Engineer: The target is a Burkholderiaceae protein containing a cyanophage baseplate Pam3 plug gp18 domain.

Target sequence: MIQIPLDAIPNQSLSIRLDSRRYEITVQALSGMIAATIARDGEMLVQGIRCAAGTPVLPFRYLEDGAGNFVFLTEDEEYPDYTKFNSTHQLVYLSGAELAQVRQ

Starting 92-residue minibinder: QSGVSALAALFKVVKGNLNNHEAVKAYARKLARSLKGDPDRFKFFKLIVKSARNWDLLRFWFGPSIESEKELETIAEIFSDVAEVFEEVGAQ

Backbone model:
């Protein structure tokens, strides 16, 4: 399980290699919520999807495409809050192998 | 070992003890003490178990193994007990 290195700022983008795939991640604070945009190997997977705690950012299993998925952990049922990034609110990635391990 | 392996093992204990919260809490206490020697791993695993009280996260991780909504509710209640154990051990 990989912690995605987010700063405690309202808008950011980063590029990261996960499962030998290139992910581009954009996180934006919009009207008191976090919206995420994820591209993989240049293909848009989700755009401006509103994030809740514990809800996978890629909302459908087929978007994983043999790779992993992302989820916000917030300790409670709080919506992700950018001021708590790098503390109690974390975006995490689980690999396809890790998802297979917890799902079975 | 890894956080995912520990989570998977914990879930198997929970699933096997749906009517025995004390057995799960005893396992959780031993796990929490074993992690406490590494503050970063302890904090991160505490975040994981506190988050696992959320039904959507339980469905995302363990959905194939959860047989009903009532069972999901019971599992979430047990993870609340586990989260309390981690808070207690963390405060010691």
């Amino acid at each position: 399980m990989i912690q995605i290195p987010l700063d405690a700022i309202p808008n950011q983008s980063l590029s990261i290699r996960l499962d030998s795939r290139r992910y581009e991640i954009t996180v934006q604070a919009l009207s008191g919520m976090i919206a995420a945009t994820i591209a993989r190997d240049g293909e848009m997977l989700v755009q401006g999807i509103r994030c809740a705690a514990g809800t996978p950012v890629l909302p459908f299993r087929y978007l994983e495409d043999g790779a992993g998925n992302f989820v916000f952990l917030t300790e409670d049922e709080e919506y992700p809050d950018y001021t708590k990034f790098n503390s109690t609110h974390q975006l995490v990635y689980l690999s396809g192998a890790e998802l297979a391990q917890v799902r079975q | 070992q890894s956080g995912v392996s520990a989570l998977a093992a914990l879930f198997k204990v929970v699933k096997g003890n749906l009517n025995n919260h004390e057995a799960v809490k005893a396992y959780a206490r031993k796990l929490a003490r074993s992690l406490k020697g590494d503050p970063d791993r302890f904090k991160f695993f505490k975040l994981i178990v506190k988050s696992a009280r959320n039904w959507d996260l339980l469905r995302f991780w363990f959905g194939p193994s959860i047989e009903s909504e009532k069972e999901l509710e019971t599992i979430a209640e047990i993870f609340s007990d586990v989260a309390e154990v981690f808070e207690e051990v963390g405060a010691q």

Where do they meet?

Analyst: Binder helices 1, 3 and 4 cover a site formed by the target's N-terminus, strands, neighbouring loops and C-terminal helix. All structures and outcomes here are computed, with no measured affinities behind them.

Engineer: Binder Val4, in helix 1, rests against target Met1, Glu98 and Gln101. Quick check on Val4→Met: predicted gain, loss, or wash?

Analyst: A loss. Methionine reaches target Leu94 and Val102 but leaves Gln101. A compact side chain probably fits better.

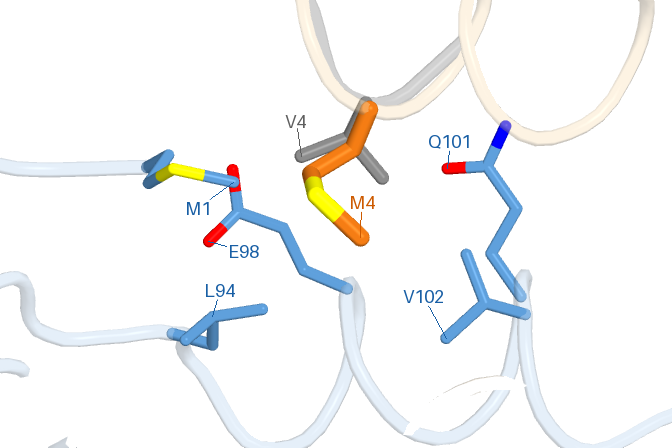
Val4→Met near target Met1, Glu98 and Val102, with the old side chain gray, the new orange and target residues blue. Only one of the repeated predictions is pictured each time, with dashes for its possible hydrogen bonds; the text goes by what most predictions agree on, which may be fewer bonds.

Engineer: Binder Asp56, in helix 4, grazes target Gly54 and Thr55. What does Asp56→Asn do to predicted affinity?

Analyst: It raises it greatly, setting a new baseline. Asparagine settles against target Gly54, and binder Asn54 meets target Glu77. Removing a negative charge likely helps near an acidic target loop.

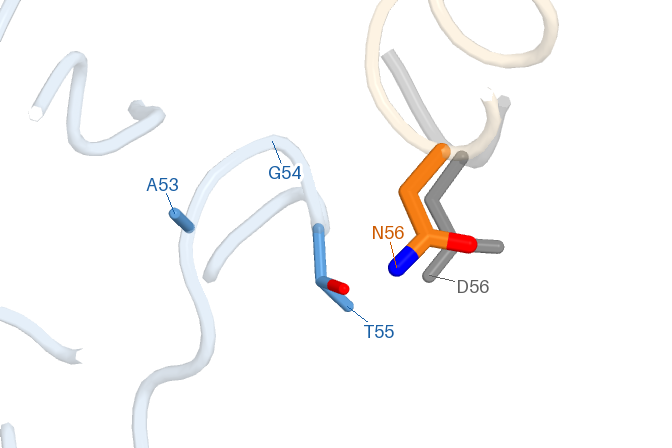
Asp56→Asn beside target Ala53, Gly54 and Thr55.

Engineer: Binder Leu7, in helix 1, brushes target Met1 and Val102. With Leu7→Tyr, would modelled binding get stronger?

Analyst: No, it would weaken sharply. Tyrosine finds no lasting target contact, and binder Trp61 loses target Val102. The larger ring may disturb neighbouring packing.

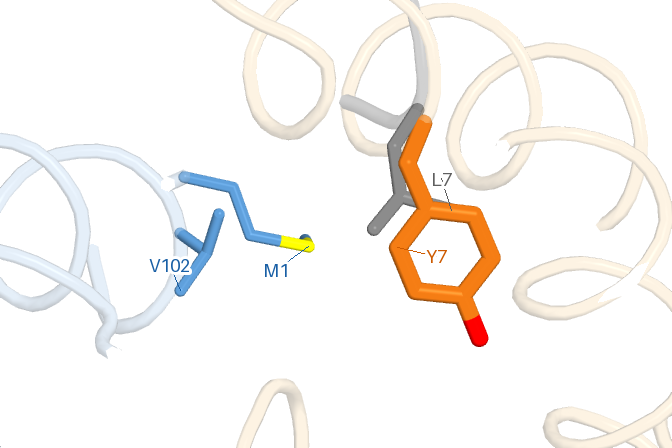
Leu7→Tyr near target Met1 and Val102.

Engineer: Binder loop residue Asn54 hydrogen-bonds to the target's Ala53 backbone and touches Glu77. Does the Asn54→Phe candidate retain less predicted affinity than the baseline?

Analyst: Yes, far less. Phenylalanine trades those contacts for target Asp76, and binder Leu57 loses its backbone bond to target Gly54. A wholly nonpolar side chain may suit these polar loops poorly.

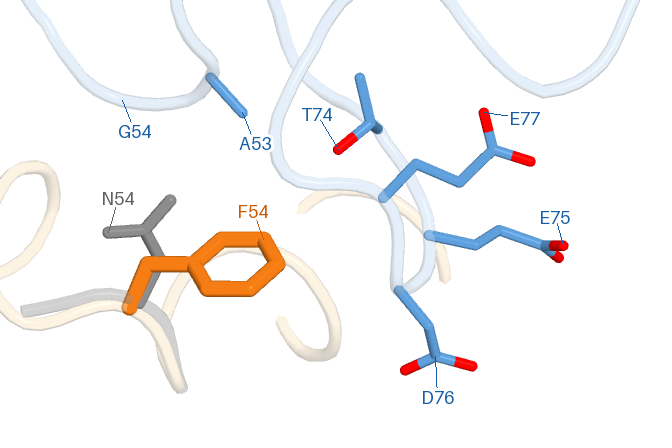
Asn54→Phe among target Ala53, Asp76 and Glu77.

Engineer: Binder Trp61, in helix 4, contacts target Met1, Leu73, Leu94 and Val102, with a backbone bond to Arg103. How does Trp61→Leu compare with the baseline?

Analyst: It is predicted to outperform it, and is carried forward. Of those partners, leucine keeps only Val102, so the contacts don't explain the gain.

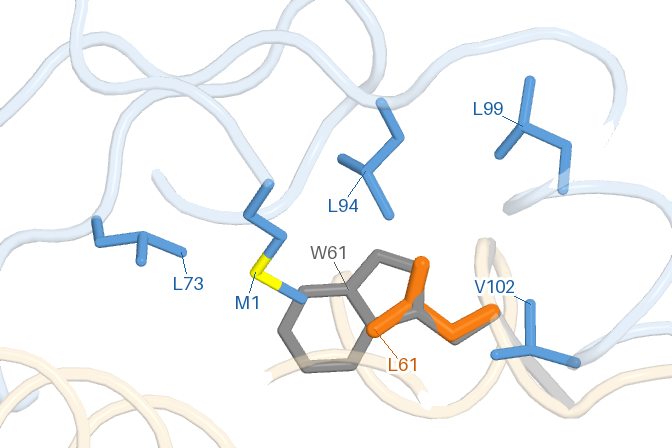
Trp61→Leu near target Met1, Leu73 and Val102.

Engineer: Binder Arg53, in helix 3, hydrogen-bonds to the target's Glu75 backbone. Is Arg53→Tyr a predicted gain, loss, or wash?

Analyst: A large loss. Tyrosine bonds to the target's Glu75 and Glu77 backbones and touches Asp76, while binder Asn54 loses target Glu77. The added contacts probably cannot replace a positive charge beside this acidic stretch.

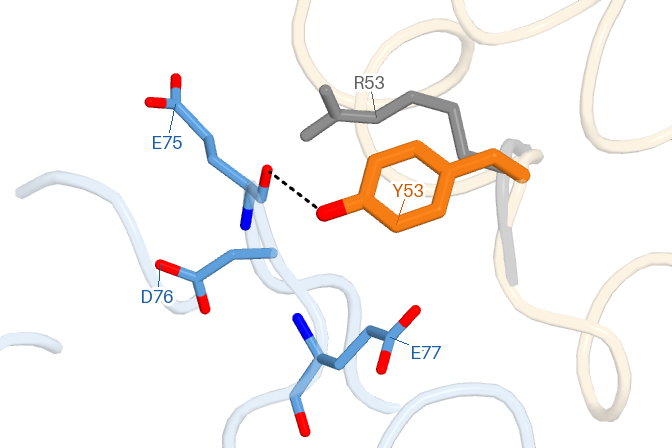
Arg53→Tyr beside target Glu75, Asp76 and Glu77.

Engineer: Binder Phe11, in helix 1, has no stable target contact. What does Phe11→Tyr do to computed affinity?

Analyst: It leaves it about the same. Tyrosine also stays clear, so its hydroxyl apparently adds nothing. The baseline stands, as with any tie here.

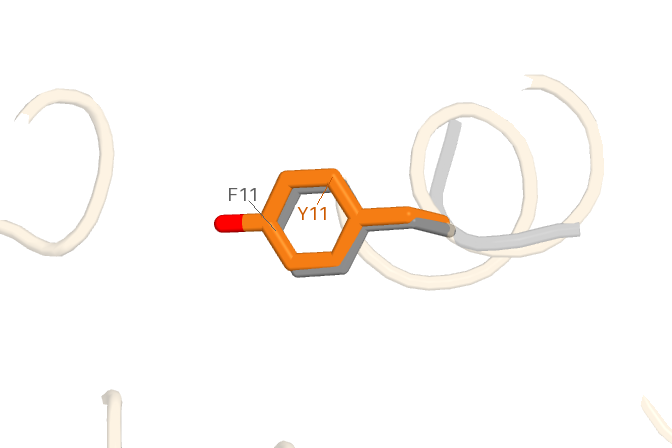
Phe11→Tyr, with no target residue close enough to draw.

Engineer: Binder Val4 now touches target Met1 and Glu98. Would Val4→Asn strengthen predicted binding?

Analyst: No, it would weaken it greatly. Asparagine bonds to the target's Met1 backbone, but binder Ser5 and Ser51 lose their respective hydrogen bonds to target Gln101 and Glu75. Together with methionine, this suggests the position needs something both compact and nonpolar.

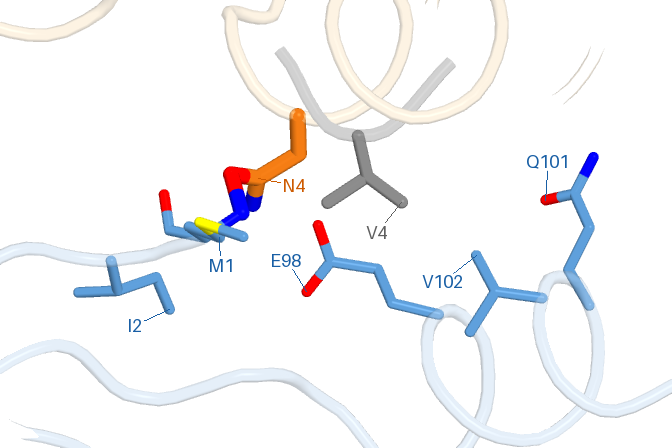
Val4→Asn near target Met1, Glu98 and Gln101.

Engineer: Binder Gly3, in helix 1, makes no consistent target contact. Does the Gly3→Ile candidate retain less modelled affinity than the baseline?

Analyst: No, it holds more and becomes the baseline. Isoleucine lies against target Met1, probably burying hydrophobic surface that glycine cannot reach.

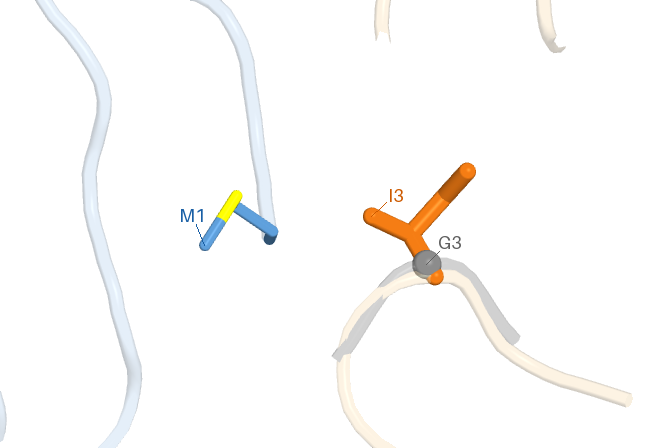
Gly3→Ile beside target Met1.

Engineer: Binder Asn54 still engages target Ala53 and Glu77. How does Asn54→Tyr compare with the baseline?

Analyst: The predictions match closely. Tyrosine lies against target Asp76 and Glu77, and binder Arg53 gains a salt bridge to target Asp76, perhaps offsetting hydrogen bonds lost nearby. The hydroxyl may explain why it fares better than phenylalanine, though their baselines differ.

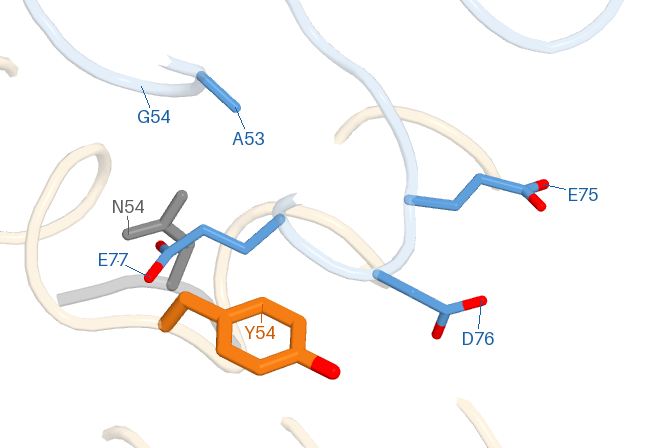
Asn54→Tyr among target Ala53, Asp76 and Glu77.

Engineer: Binder Asn56 touches target Gly54 and now bonds to the Ala53 backbone. Asn56→His: predicted gain, loss, or wash?

Analyst: A wash. Histidine keeps the Gly54 contact without that bond, suggesting that shedding aspartate's charge matters more than the bond does.

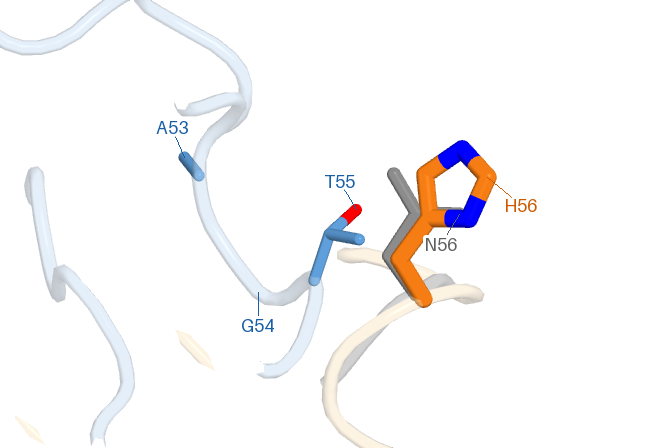
Asn56→His beside target Ala53, Gly54 and Thr55.

Engineer: Binder Pro64, in helix 4, leans on target Arg103. What does Pro64→Ala do to expected affinity?

Analyst: It leaves it essentially alone. Alanine only skims Arg103, so that contact probably contributes little.

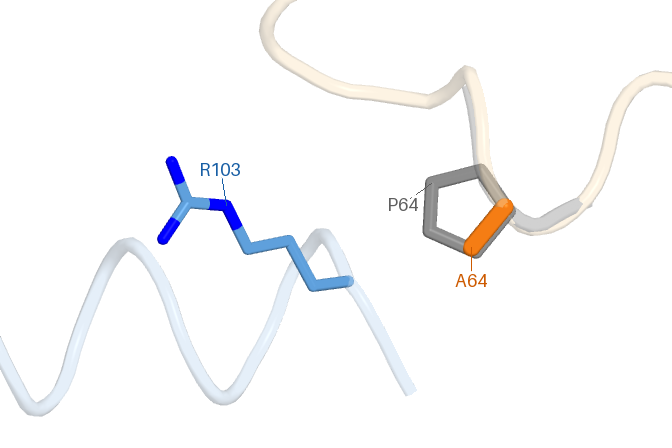
Pro64→Ala beside target Arg103.

Engineer: Binder Phe62, in helix 4, sits against target Val102. With Phe62→Leu, would predicted binding get stronger?

Analyst: No, it would stay about the same. Leucine just grazes target Val102 and Arg103. Binder Leu61 loses target Val102 while binder Phe11 gains it, so neighbours may compensate.

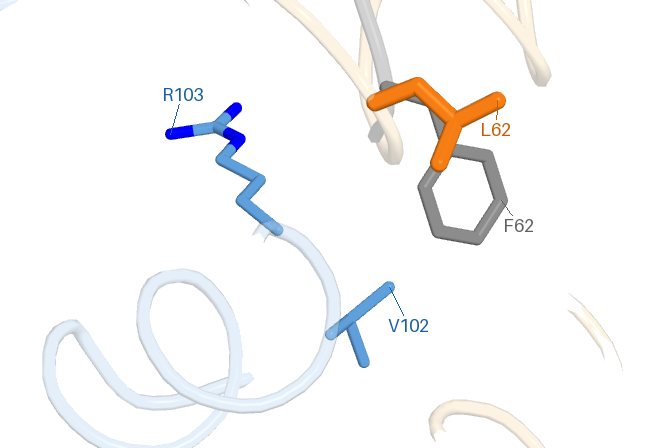
Phe62→Leu near target Val102 and Arg103.

Engineer: Binder Lys50, in helix 3, forms a salt bridge with target Glu75. Does Lys50→Phe retain less computed affinity?

Analyst: No, about the same. The ring still touches Glu75, and binder Ser51 gains a bond to the target's Thr74 backbone, though other loop contacts go. The salt bridge appears dispensable.

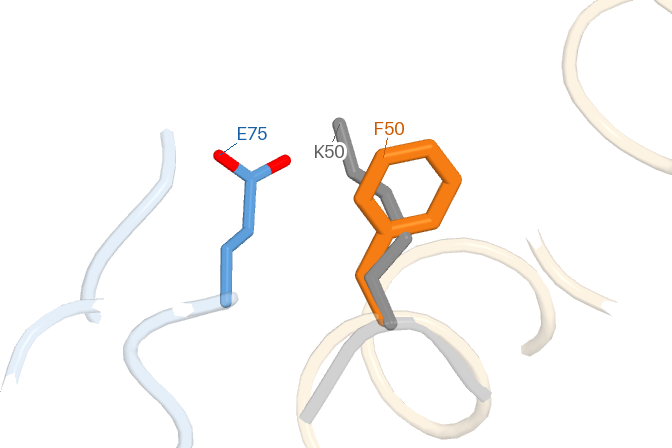
Lys50→Phe beside target Glu75.

Engineer: Binder Phe44, in helix 3, covers target Met1, Gln3 and Val92. How does Phe44→Lys compare with the baseline?

Analyst: It is predicted to fall short. Lysine scarcely reaches target Met1, which also loses contact with binder Val4 and Ile48. A charged, flexible side chain likely loosens this hydrophobic cluster.

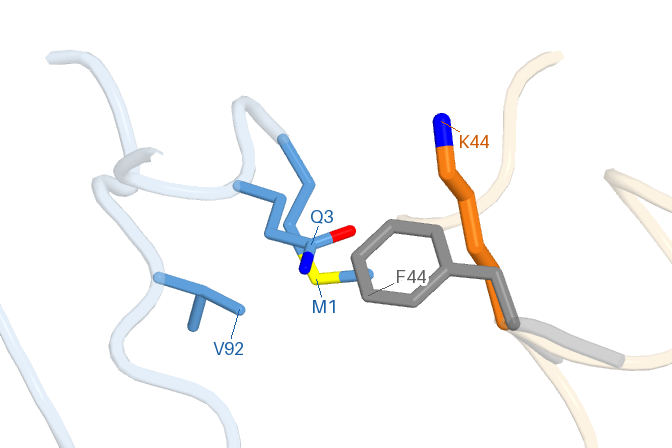
Phe44→Lys near target Met1, Gln3 and Val92.

Engineer: Binder Ser65, in helix 4, lightly touches target Gln104. Is Ser65→Asn a modelled gain, loss, or wash?

Analyst: A wash. Asparagine bonds to the target's Arg103 backbone, but near a chain end, flexibility and competing water may cancel the benefit.

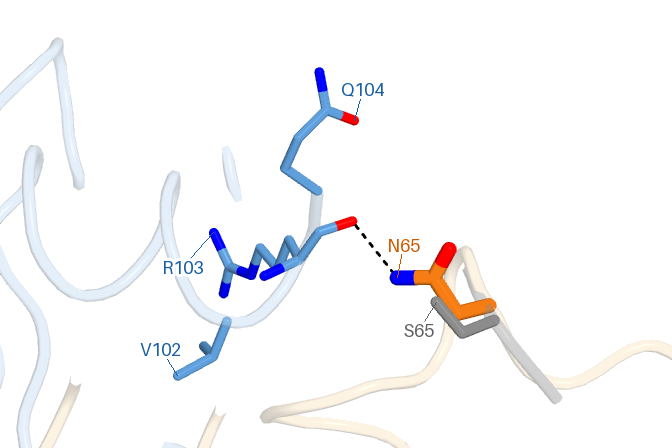
Ser65→Asn near target Arg103 and Gln104.

Engineer: Returning to binder Phe44, over target Met1, Gln3 and Val92, what does Phe44→Trp do to predicted affinity?

Analyst: It reduces it. Tryptophan keeps those partners and adds target Gln90, but binder Val4 loses target Met1, as it does with lysine. The bigger ring may push neighbours out of place.

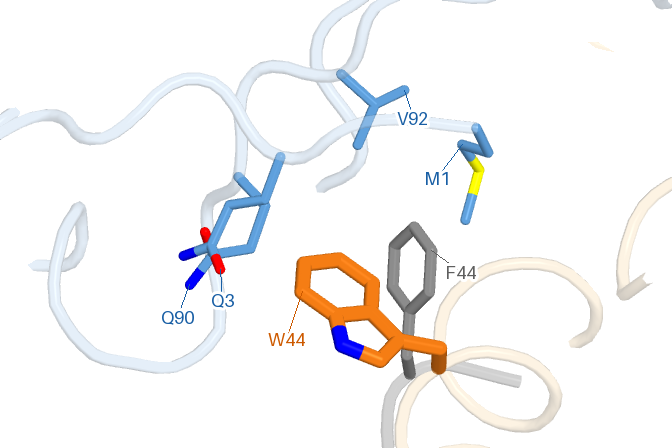
Phe44→Trp near target Met1, Gln3, Gln90 and Val92.

Engineer: Binder Phe60, in helix 4, nestles among target Pro56, Asn69, Val71 and Leu99. Would Phe60→Leu strengthen computed binding?

Analyst: No, it would weaken it severely. Leucine keeps only Pro56 and Val71, probably underfilling a pocket that the ring spans.

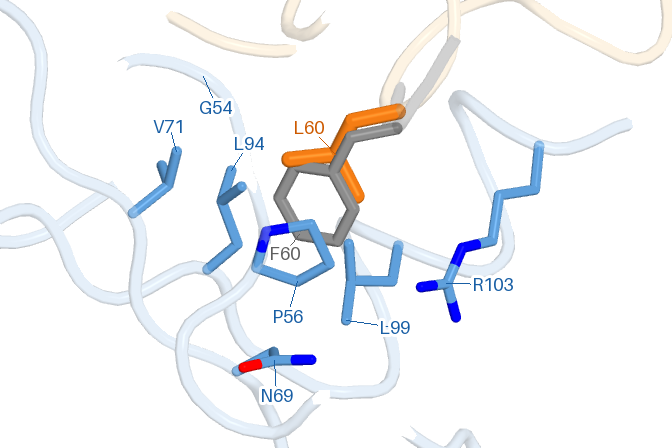
Phe60→Leu among target Pro56, Asn69, Val71 and Leu99.

Engineer: Binder Asn54 contacts target Ala53 and Glu77. Does the Asn54→Gln candidate retain less predicted affinity than the baseline?

Analyst: No, roughly the same. Glutamine bonds instead to target Thr74 and the backbones of Glu75 and Glu77, apparently an even exchange of polar contacts.

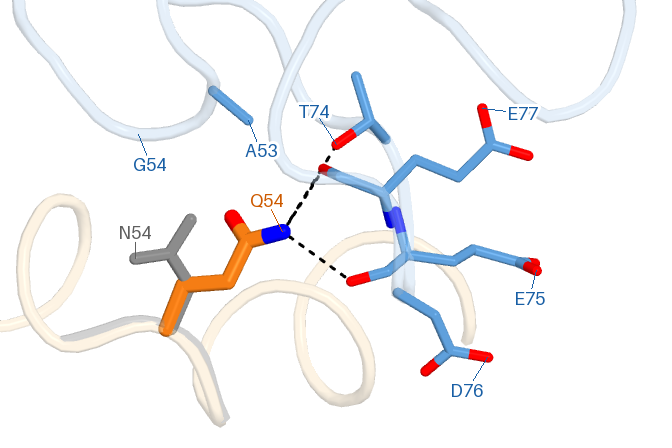
Asn54→Gln among target Ala53, Thr74, Glu75 and Glu77.

Engineer: Which candidate comes out best overall?

Analyst: The one carrying the replacements Gly3→Ile, Asp56→Asn and Trp61→Leu. It ranks far above the start, with a confidently predicted interface.

Final sequence: QSIVSALAALFKVVKGNLNNHEAVKAYARKLARSLKGDPDRFKFFKLIVKSARNWNLLRFLFGPSIESEKELETIAEIFSDVAEVFEEVGAQ

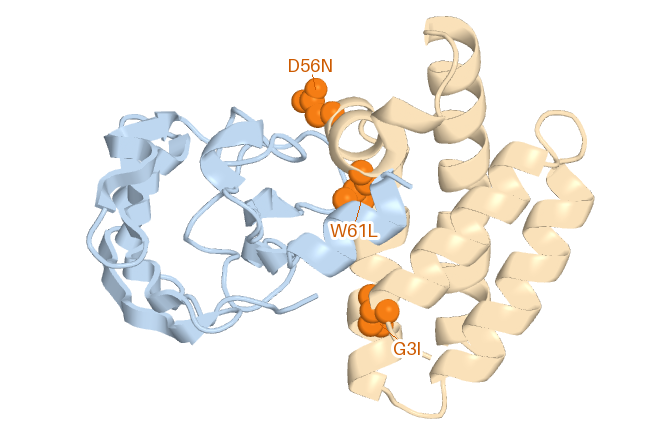
The final complex, with the target pale blue, the binder pale orange and side chains differing from the start as orange spheres.

Engineer: So what does this target want from a binder?

Analyst: The predictions favor well-fitted hydrophobic side chains: binder Ile3, Val4 and Phe44 around target Met1, binder Phe60 in the pocket by target Val71, and leucine over tryptophan at binder position 61. Facing the target's loops, they favor arginine at binder position 53, an uncharged residue at 56, and a side chain able to hydrogen-bond at 54. Binder positions 11, 50, 62, 64 and 65 tolerate the replacements tried.

In the binder, the predictions argue against aspartate at 56, phenylalanine at 54, tyrosine at 7 or 53, leucine at 60, and bulkier or more polar residues at 4 and 44. Extra contacts alone are no guarantee of better predicted binding.